Interviewer: The target is a VOC family protein from Erythrobacter: METALEHRAFDVGFVTRDAEPMQRFYQDVLGLQHVATIPVGPDTLIKLAYGRSILKLYVPAAPPTPSADPERWASQAGIRYITVPVDDARATLERCRNAGAPIYSEIVELPADRRAAIVGDPDGNAIELFEDPASMARKTGETA

The starting nanobody, numbered sequentially along its chain, is: EVQLVESGGGLVQAGGSLRLSCVASGITLGPYTNAWYRQPPGNERDWVATIWGDGASYADSVKGRFTVSRDNAKNTLYLQMNSLEPEDTATYYCWDFGGWIWGQGTLVTVSS

This is the structural model for those sequences.
């Protein structure tokens, strides 16, 4: 029996100047699913699903300026990265590498046979690829 | 119009060097991630190198021989290729990861 907390998830929002590269990365490399494109006055909101979570791309009509030093994600306080749980962090990292993504951190082995890597998306946002075998024992096929 | 235009390919003897250039127009390379790919004759396009901010990564087959760099003032991406081998023969493509845009390619032929 699932608890109410098992159905809850955070959503995350990115502001981007160009939705297409971001959609290609999240959809084609990481396997998120497009579920909506919504006009918000002159702006656009794109929703990409990953399990129970929604990644939102907000595309203002007036293009935003790029983030400064996005690869130095740990040098400043605030929301600096998101985590994408994956079935196989090594395979997913290689897909990202082969798509030309920046590699902020190669695979790091963690206790309990977990592992993580950090890549950048097309806007340079830090994306942690996280593999947890305990979580994966219940489910397969969600990794891009 | 957004364009990436590669140049600097040609015929070179094994052990030689070439520097490839990729000039961008309609898009600015500086804040975003760029990469080089190559497509050997009759094969698929393979990743070679990526550059971002202060970092770079390289395919194992080119580490120590190739160096990717960027000149933001000239809006140009470079690939310095040293100690070339016949296996490096390919069409080399510039890739803008931030814009999801390919260049048209420049041919490198390495003779033995």
């Amino acid at each position: 029996m699932e608890t109410a907390l098992e159905h809850r998830a955070f959503d995350v929002g990115f502001v981007t100047r160009d939705a297409e590269p971001m959609q290609r990365f999240y959809q084609d490399v990481l396997g998120l699913q497009h579920v909506a494109t919504i006009p918000v006055g002159p702006d656009t909101l794109i929703k990409l699903a990953y399990g129970r979570s929604i990644l939102k791309l907000y595309v203002p009509a007036a293009p935003p300026t790029p983030s400064a030093d996005p690869e130095r994600w740990a040098s400043q306080a605030g929301i600096r990265y998101i985590t994408v749980p994956v079935d196989d962090a090594r395979a997913t990292l290689e897909r990202c590498r082969n798509a030309g993504a920046p590699i902020y951190s190669e695979i790091v082995e963690l206790p309990a046979d977990r592992r993580a890597a950090i890549v950048g998306d097309p806007d340079g946002n830090a994306i942690e690829l996280f593999e947890d075998p305990a979580s994966m024992a219940r489910k397969t096929g969600e990794t891009a | 119009e957004v364009q990436l235009v590669e140049s600097g390919g040609g015929l070179v003897q094994a052990g030689g060097s070439l520097r490839l250039s990729c000039v961008a127009s309609g898009i600015t390379l500086g804040p975003y991630t760029n990469a080089w790919y190559r497509q050997p004759p009759g094969n698929e396009r393979d990743w070679v190198a990526t550059i971002w901010g202060d970092g770079a990564s390289y395919a194992d087959s080119v580490k120590g021989r190739f160096t990717v760099s960027r000149d933001n003032a000239k809006n140009t991406l470079y690939l310095q290729m040293n100690s070339l081998e016949p296996e490096d023969t390919a069409t080399y493509y510039c890739w803008d990861f931030g814009g999801w845009i390919w260049g048209q390619g420049t041919l490198v032929t390495v003779s033995s």

Designer: All structures and binding outcomes here are computed, not measured.

Interviewer: Is binding preserved when the binder's Asp54, in CDR2, goes to Tyr?

Designer: Preserved and improved, the predictions say. Asp54 forms a salt bridge with target Arg72 but sits near the like charge of target Glu71. Tyr keeps the backbone hydrogen bond to Glu71 and lies against both residues. Relief from charge repulsion probably outweighs the lost salt bridge. This mutant becomes the running best.

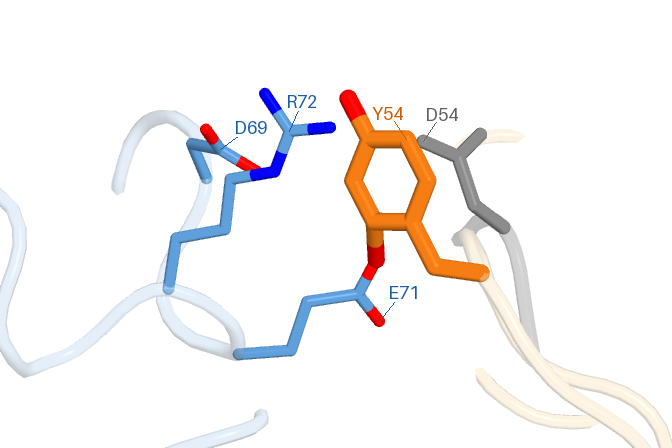
Asp54 to Tyr beside target Asp69, Glu71 and Arg72, with the old side chain gray, the new one orange and target residues blue. Each close-up shows one of several predicted models, with close polar atoms joined by dashes; the discussion ignores those that don't recur across predictions.

Interviewer: After Thr33 to Ile, Thr50 to Pro and Gly99 to Arg, one in each CDR, does the binder attach better?

Designer: No, it is predicted to attach far less well. In the running best, Thr33 rests on target Pro102, Thr50 on target Gly100, and Gly99 grazes target Pro21. The mutant cannot be placed reliably. Proline may distort the binder's backbone, but no single mutation can be blamed.

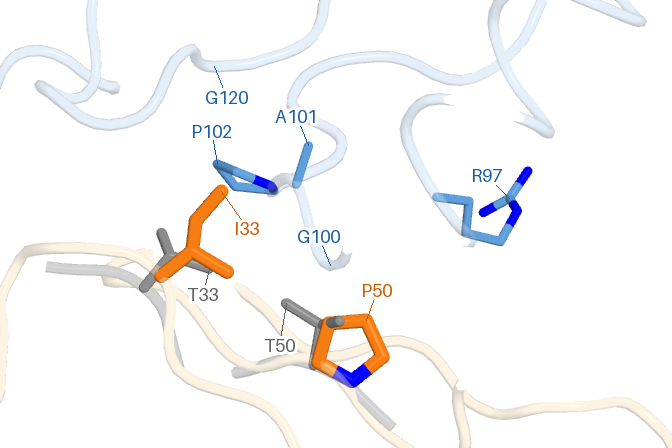
Thr33 to Ile and Thr50 to Pro, overlaid on the earlier pose, near target Gly100 and Pro102.

Interviewer: Should I expect Gly53 to Asp, in CDR2, to leave binding intact or change it?

Designer: Expect a change for the worse. Gly53 brushes target Glu71, whereas Asp finds no stable partner, perhaps because the two acids repel. Binder Tyr54 picks up target Asp69, but binder Trp100 loses target Pro122.

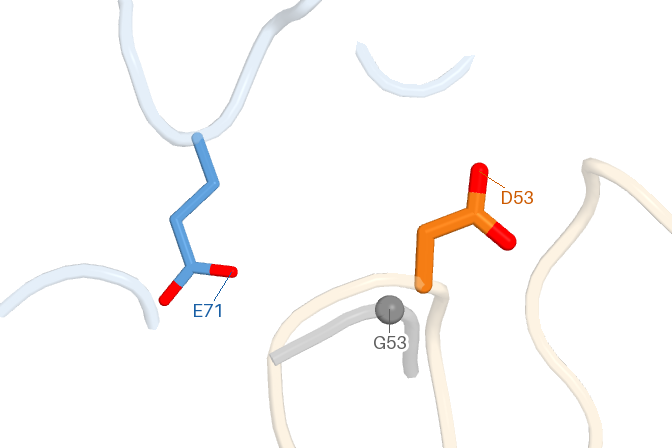
Gly53 to Asp beside target Glu71.

Interviewer: Compared with the running best, does Phe97 to Leu, in CDR3, improve binding?

Designer: No, predicted binding declines sharply. The ring nestles among target Phe25, Ala99 through Pro102, Asp121 and Pro122. Leu retains only Pro122, and binder Trp100 loses its own contact with that proline. Being hydrophobic is apparently not enough, as this site seems to need a broad, flat ring.

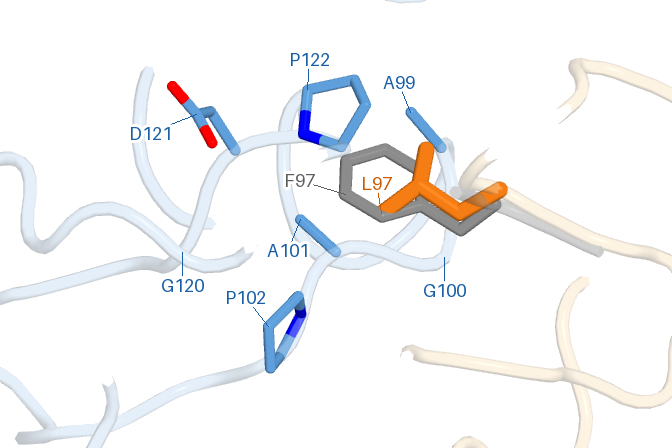
Phe97 to Leu among target Ala99 to Pro102 and Gly120 to Pro122.

Interviewer: Thr33 to Ser, in CDR1, would impair recognition. True?

Designer: Not true; modelled recognition stays steady. Ser still meets target Pro102 and adds a hydrogen bond to the backbone of target Gly100, which may just offset losing a methyl group. The running best keeps Thr.

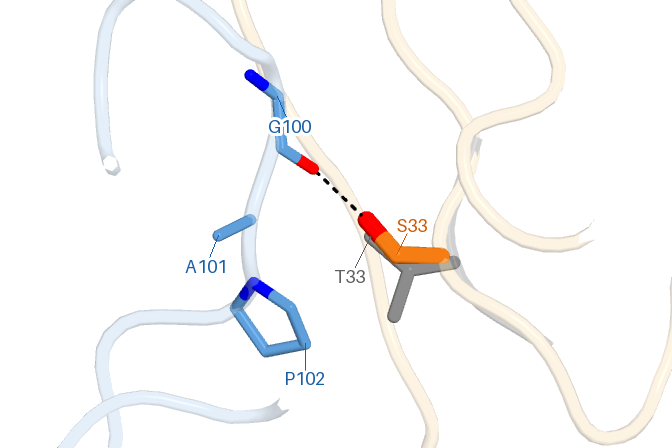
Thr33 to Ser beside target Gly100, Ala101 and Pro102.

Interviewer: Say the binder's Tyr54 goes to Ser. Gain, loss, or no real change?

Designer: A predicted loss. The backbone hydrogen bond to target Glu71 survives, but the ring's packing against Glu71 and Arg72 goes, and binder Tyr32 stops leaning on target Arg17. Either loss might matter in this design.

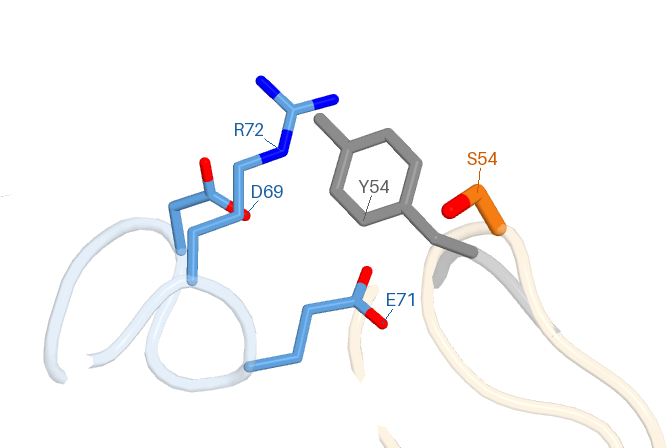
Tyr54 to Ser beside target Asp69, Glu71 and Arg72.

Interviewer: Is binding preserved with Thr50 to Glu and Tyr54 to Arg in CDR2, plus Gly98 to Arg in CDR3?

Designer: No, it is predicted to be greatly reduced. Beforehand, Thr50 meets target Gly100, Tyr54 meets target Glu71 and Arg72, and Gly98 skims target Arg17, Pro21 and Pro122. Afterwards, no dependable arrangement emerges. Glu may be hard to fit against the target's backbone, though these mutations cannot be separated.

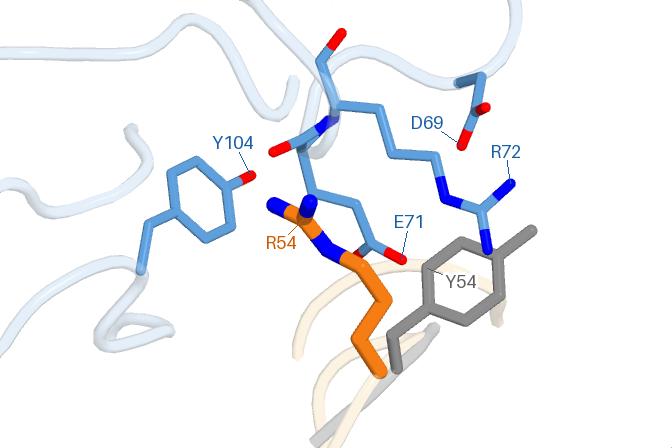
Tyr54 to Arg, overlaid on the earlier pose, near target Asp69, Glu71, Arg72 and Tyr104.

Interviewer: After Phe97 to Gln, does the binder attach better than before?

Designer: No, far less well in the predictions. The ring's contacts, from target Phe25 to Pro102 and Pro122, give way to an uncertain fit overall. A flexible, polar amide is presumably a poor substitute on this largely nonpolar patch.

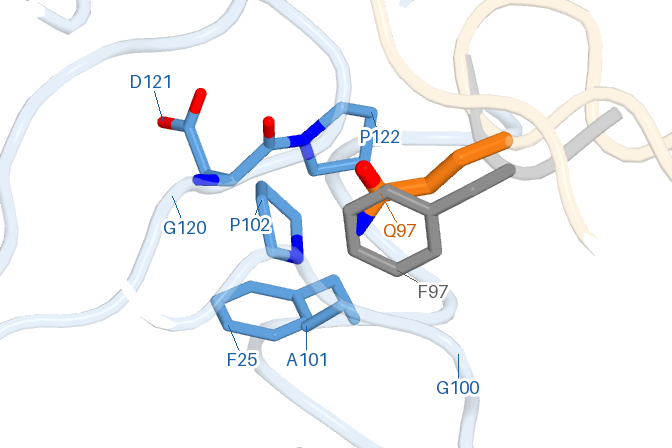
Phe97 to Gln among target Phe25, Pro102, Pro122 and their neighbours.

Interviewer: Should I expect Ala35 to Asp in CDR1, with Thr50 to Ala and Ser57 to Asp in CDR2, to leave binding intact or change it?

Designer: Expect a large change for the worse. Ala35 and Thr50 both adjoin target Gly100, and Ser57 lightly touches target Arg97 and Ile103. The mutant has no trustworthy placement. Burying an acid near backbone carbonyls could be costly, but any of the three mutations may contribute.

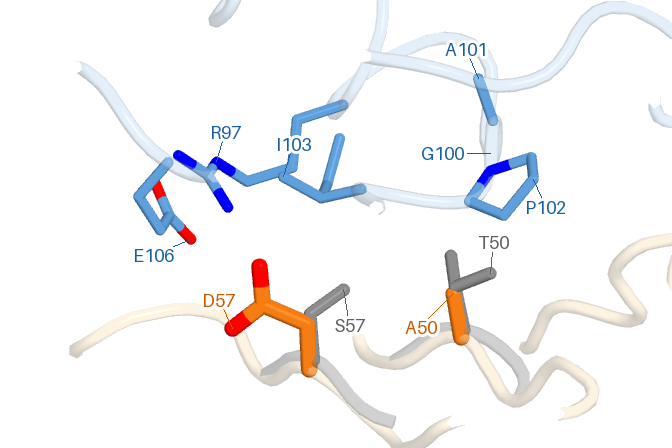
Thr50 to Ala and Ser57 to Asp, overlaid on the earlier pose, near target Arg97, Gly100 and Ile103.

Interviewer: Against the running best, does Gly99 to Arg alone, in CDR3, improve binding?

Designer: Yes, computed binding improves. The contacts do not explain why: both residues only graze target Pro21, and binder Tyr32 loses its hydrogen bond and packing with target Arg17. Arg99 joins Tyr54 in the running best, which suggests that the earlier triple mutant containing it suffers from Ile33, Pro50 or both.

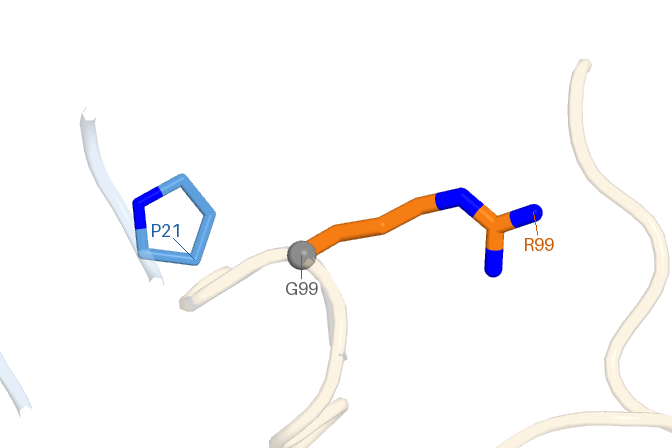
Gly99 to Arg beside target Pro21.

Interviewer: In this updated binder, Thr33 to Ser would impair recognition. True?

Designer: Not true; predicted recognition again holds steady. Ser keeps the contact with target Pro102 and bonds to the backbone of target Gly100. An extra hydrogen bond need not help, since its partners must give up water to form it. Thr stays.

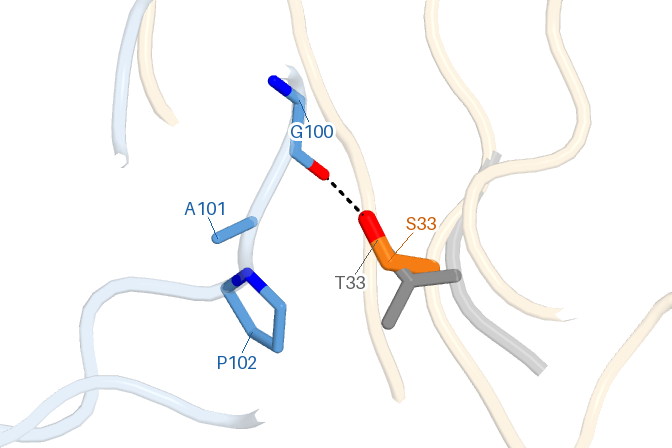
Thr33 to Ser beside target Gly100, Ala101 and Pro102.

Interviewer: Say the binder takes Gly53 to Arg in CDR2, with Trp95 to Phe and Gly98 to Lys in CDR3. Gain, loss, or no real change?

Designer: A predicted gain. Where Gly98 only skims target Pro21 and Pro122, Lys forms a salt bridge with target Asp123. Arg53 brushes target Ala68 and Asp69 as well as Glu71. Phe95 gives up tryptophan's hydrogen bond to the backbone of target Ala99 and hardly reaches that residue.

Elsewhere, binder Tyr37 gains packing against target Asn98, and binder Thr50 a hydrogen bond to the backbone of target Gly100. Binder Tyr54 trades its hydrogen bond with target Glu71 for one with Asp69, while binder Trp52 loses target Glu71 and Tyr104. Positive charge near the target's acids plausibly helps, but no mutation earns the credit alone. All three enter the running best.

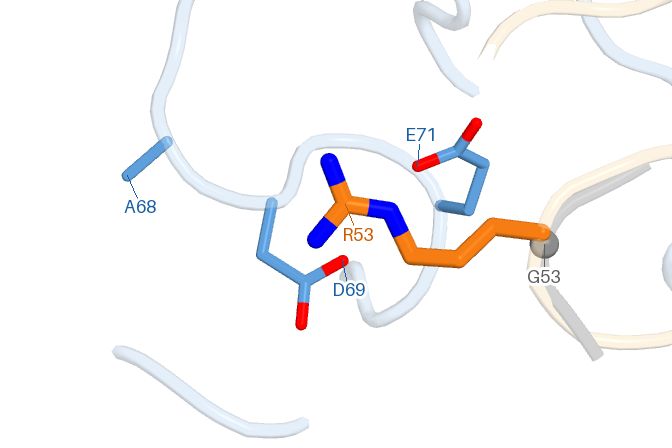
Gly53 to Arg beside target Ala68, Asp69 and Glu71.

Interviewer: Is binding preserved when the binder's Arg99 goes to Ile?

Designer: No, modelled binding is reduced. Arg only grazes target Pro21, and Ile grazes both Pro21 and Asp18, so contacts say little. Since Arg does better here than Gly or Ile, longer-range attraction to the target's acids is one possibility.

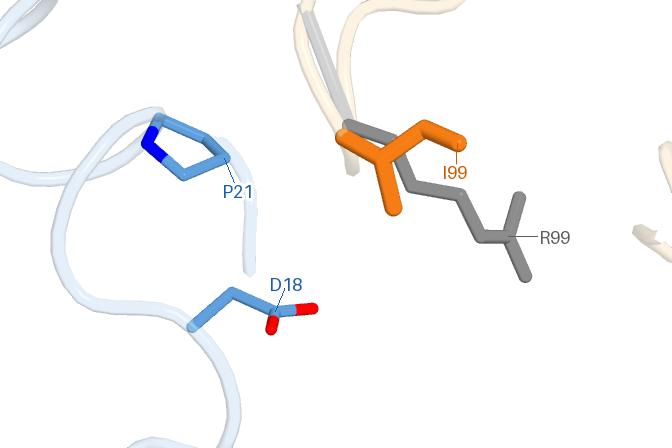
Arg99 to Ile beside target Asp18 and Pro21.

Interviewer: After Phe97 to Asp, does the binder attach better?

Designer: No, it is expected to attach far less well. No convincing complex remains without the ring that spans target Phe25, Pro102 and Pro122. Asp would probably leave a cavity and bring negative charge next to target Asp121.

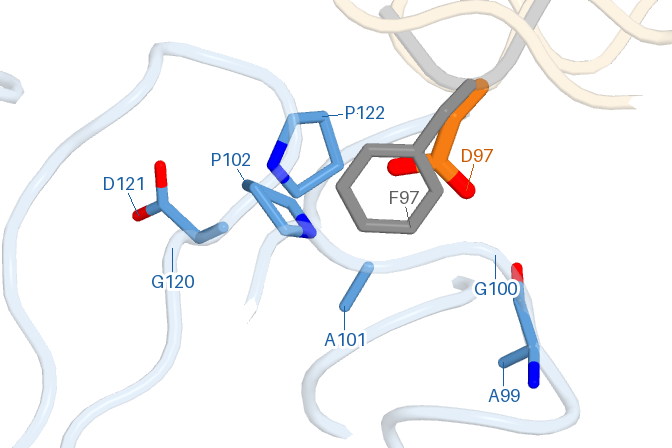
Phe97 to Asp, overlaid on the earlier pose, near target Pro102, Asp121 and Pro122.

Interviewer: Should I expect Tyr54 to Gly in the binder to leave binding intact or change it?

Designer: Expect it to stay intact. Gly loses the hydrogen bond to target Asp69 and the packing along Asp69, Glu71 and Arg72, yet regains the backbone bond to Glu71. So the ring looks dispensable here, despite the Ser result. Glycine's flexibility or the neighbouring binder Arg53 may compensate. The running best keeps Tyr.

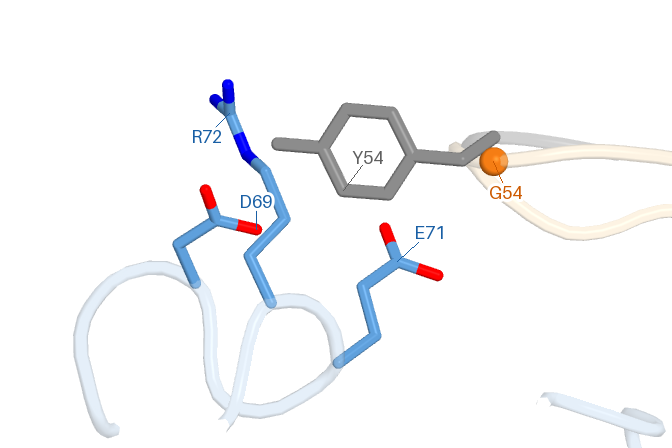
Tyr54 to Gly beside target Asp69, Glu71 and Arg72.

Interviewer: Compared with the running best, does Thr50 to Lys, in CDR2, improve binding?

Designer: No, predicted binding falls steeply. Thr sits against target Gly100 and hydrogen bonds to its backbone, whereas the Lys mutant has no reliable docking position. There is probably too little room for a long, charged side chain.

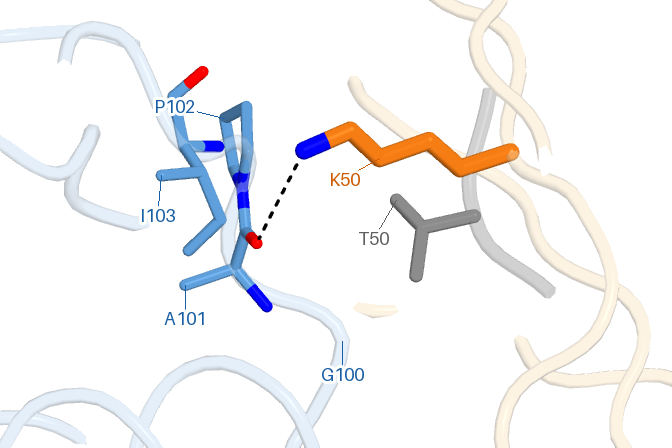
Thr50 to Lys beside target Gly100 to Ile103.

Interviewer: Ala35 to Pro, in CDR1, would impair recognition. True?

Designer: Not true; computed recognition is about the same. Pro presses against target Gly100, which Ala scarcely reaches, but binder Thr50 loses both its packing and its hydrogen bond there. One contact seems to replace another, and Ala stays.

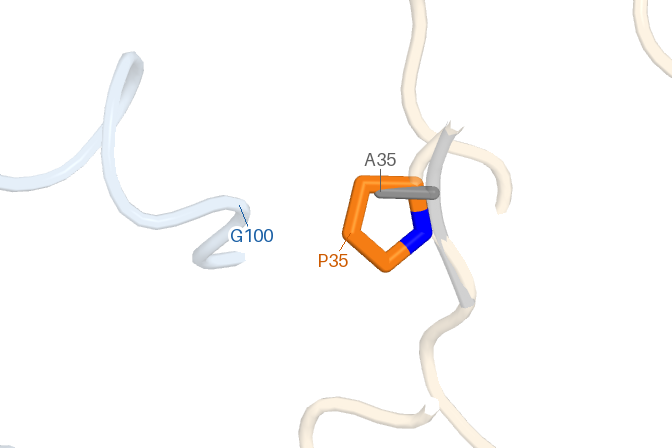
Ala35 to Pro beside target Gly100.

Interviewer: Say Trp52 goes to Phe, in CDR2. Gain, loss, or no real change?

Designer: A loss, by prediction. Trp covers target Pro102 and Ile103. Phe keeps Pro102 and reaches target Glu71 and Tyr104 but lets go of Ile103, while binder Thr50 stops resting on target Gly100. The larger ring may seat this target loop better.

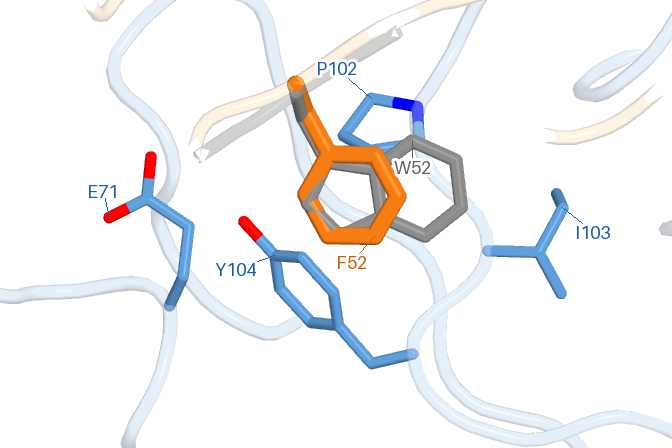
Trp52 to Phe beside target Glu71, Pro102, Ile103 and Tyr104.

Interviewer: Which design is best overall?

Designer: The one carrying Gly53 to Arg, Asp54 to Tyr, Trp95 to Phe, Gly98 to Lys and Gly99 to Arg. It is predicted to bind far better than the starting nanobody, with a confidently modelled interface. Its sequence is: EVQLVESGGGLVQAGGSLRLSCVASGITLGPYTNAWYRQPPGNERDWVATIWRYGASYADSVKGRFTVSRDNAKNTLYLQMNSLEPEDTATYYCFDFKRWIWGQGTLVTVSS

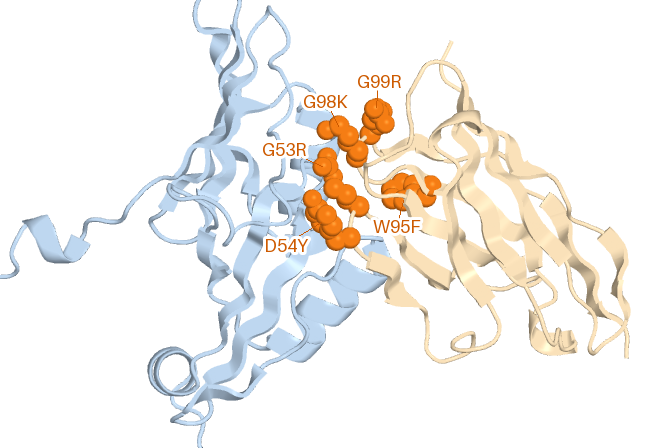
The whole final complex, with the target pale blue, the binder pale orange and side chains that differ from the start as orange spheres.

Interviewer: What does this target want from a binder?

Designer: The predictions favor aromatic packing at the centre: binder Phe97 among target Phe25, Pro102 and Pro122, and binder Trp52 over target Pro102 and Ile103. They also favor small side chains facing that loop, with Thr at binder position 50 and Thr or Ser at 33. The binder's Tyr37 bonds to the target backbone from Asn98 to Gly100, its Trp47 covers target Arg97 and Asn98, and its Trp100 lies against the helix around target Phe25, though no mutant tests these three.

Around the edge, the predictions favor Arg at binder position 99 and, as a set, Arg53, Phe95 and Lys98, with the lysine reaching target Asp123. Binder position 54 suits Tyr, or Gly in the final design. They disfavor acids at binder positions 53 and 54, a long charged residue at 50, a smaller ring at 52 and, above all, giving up the ring at 97.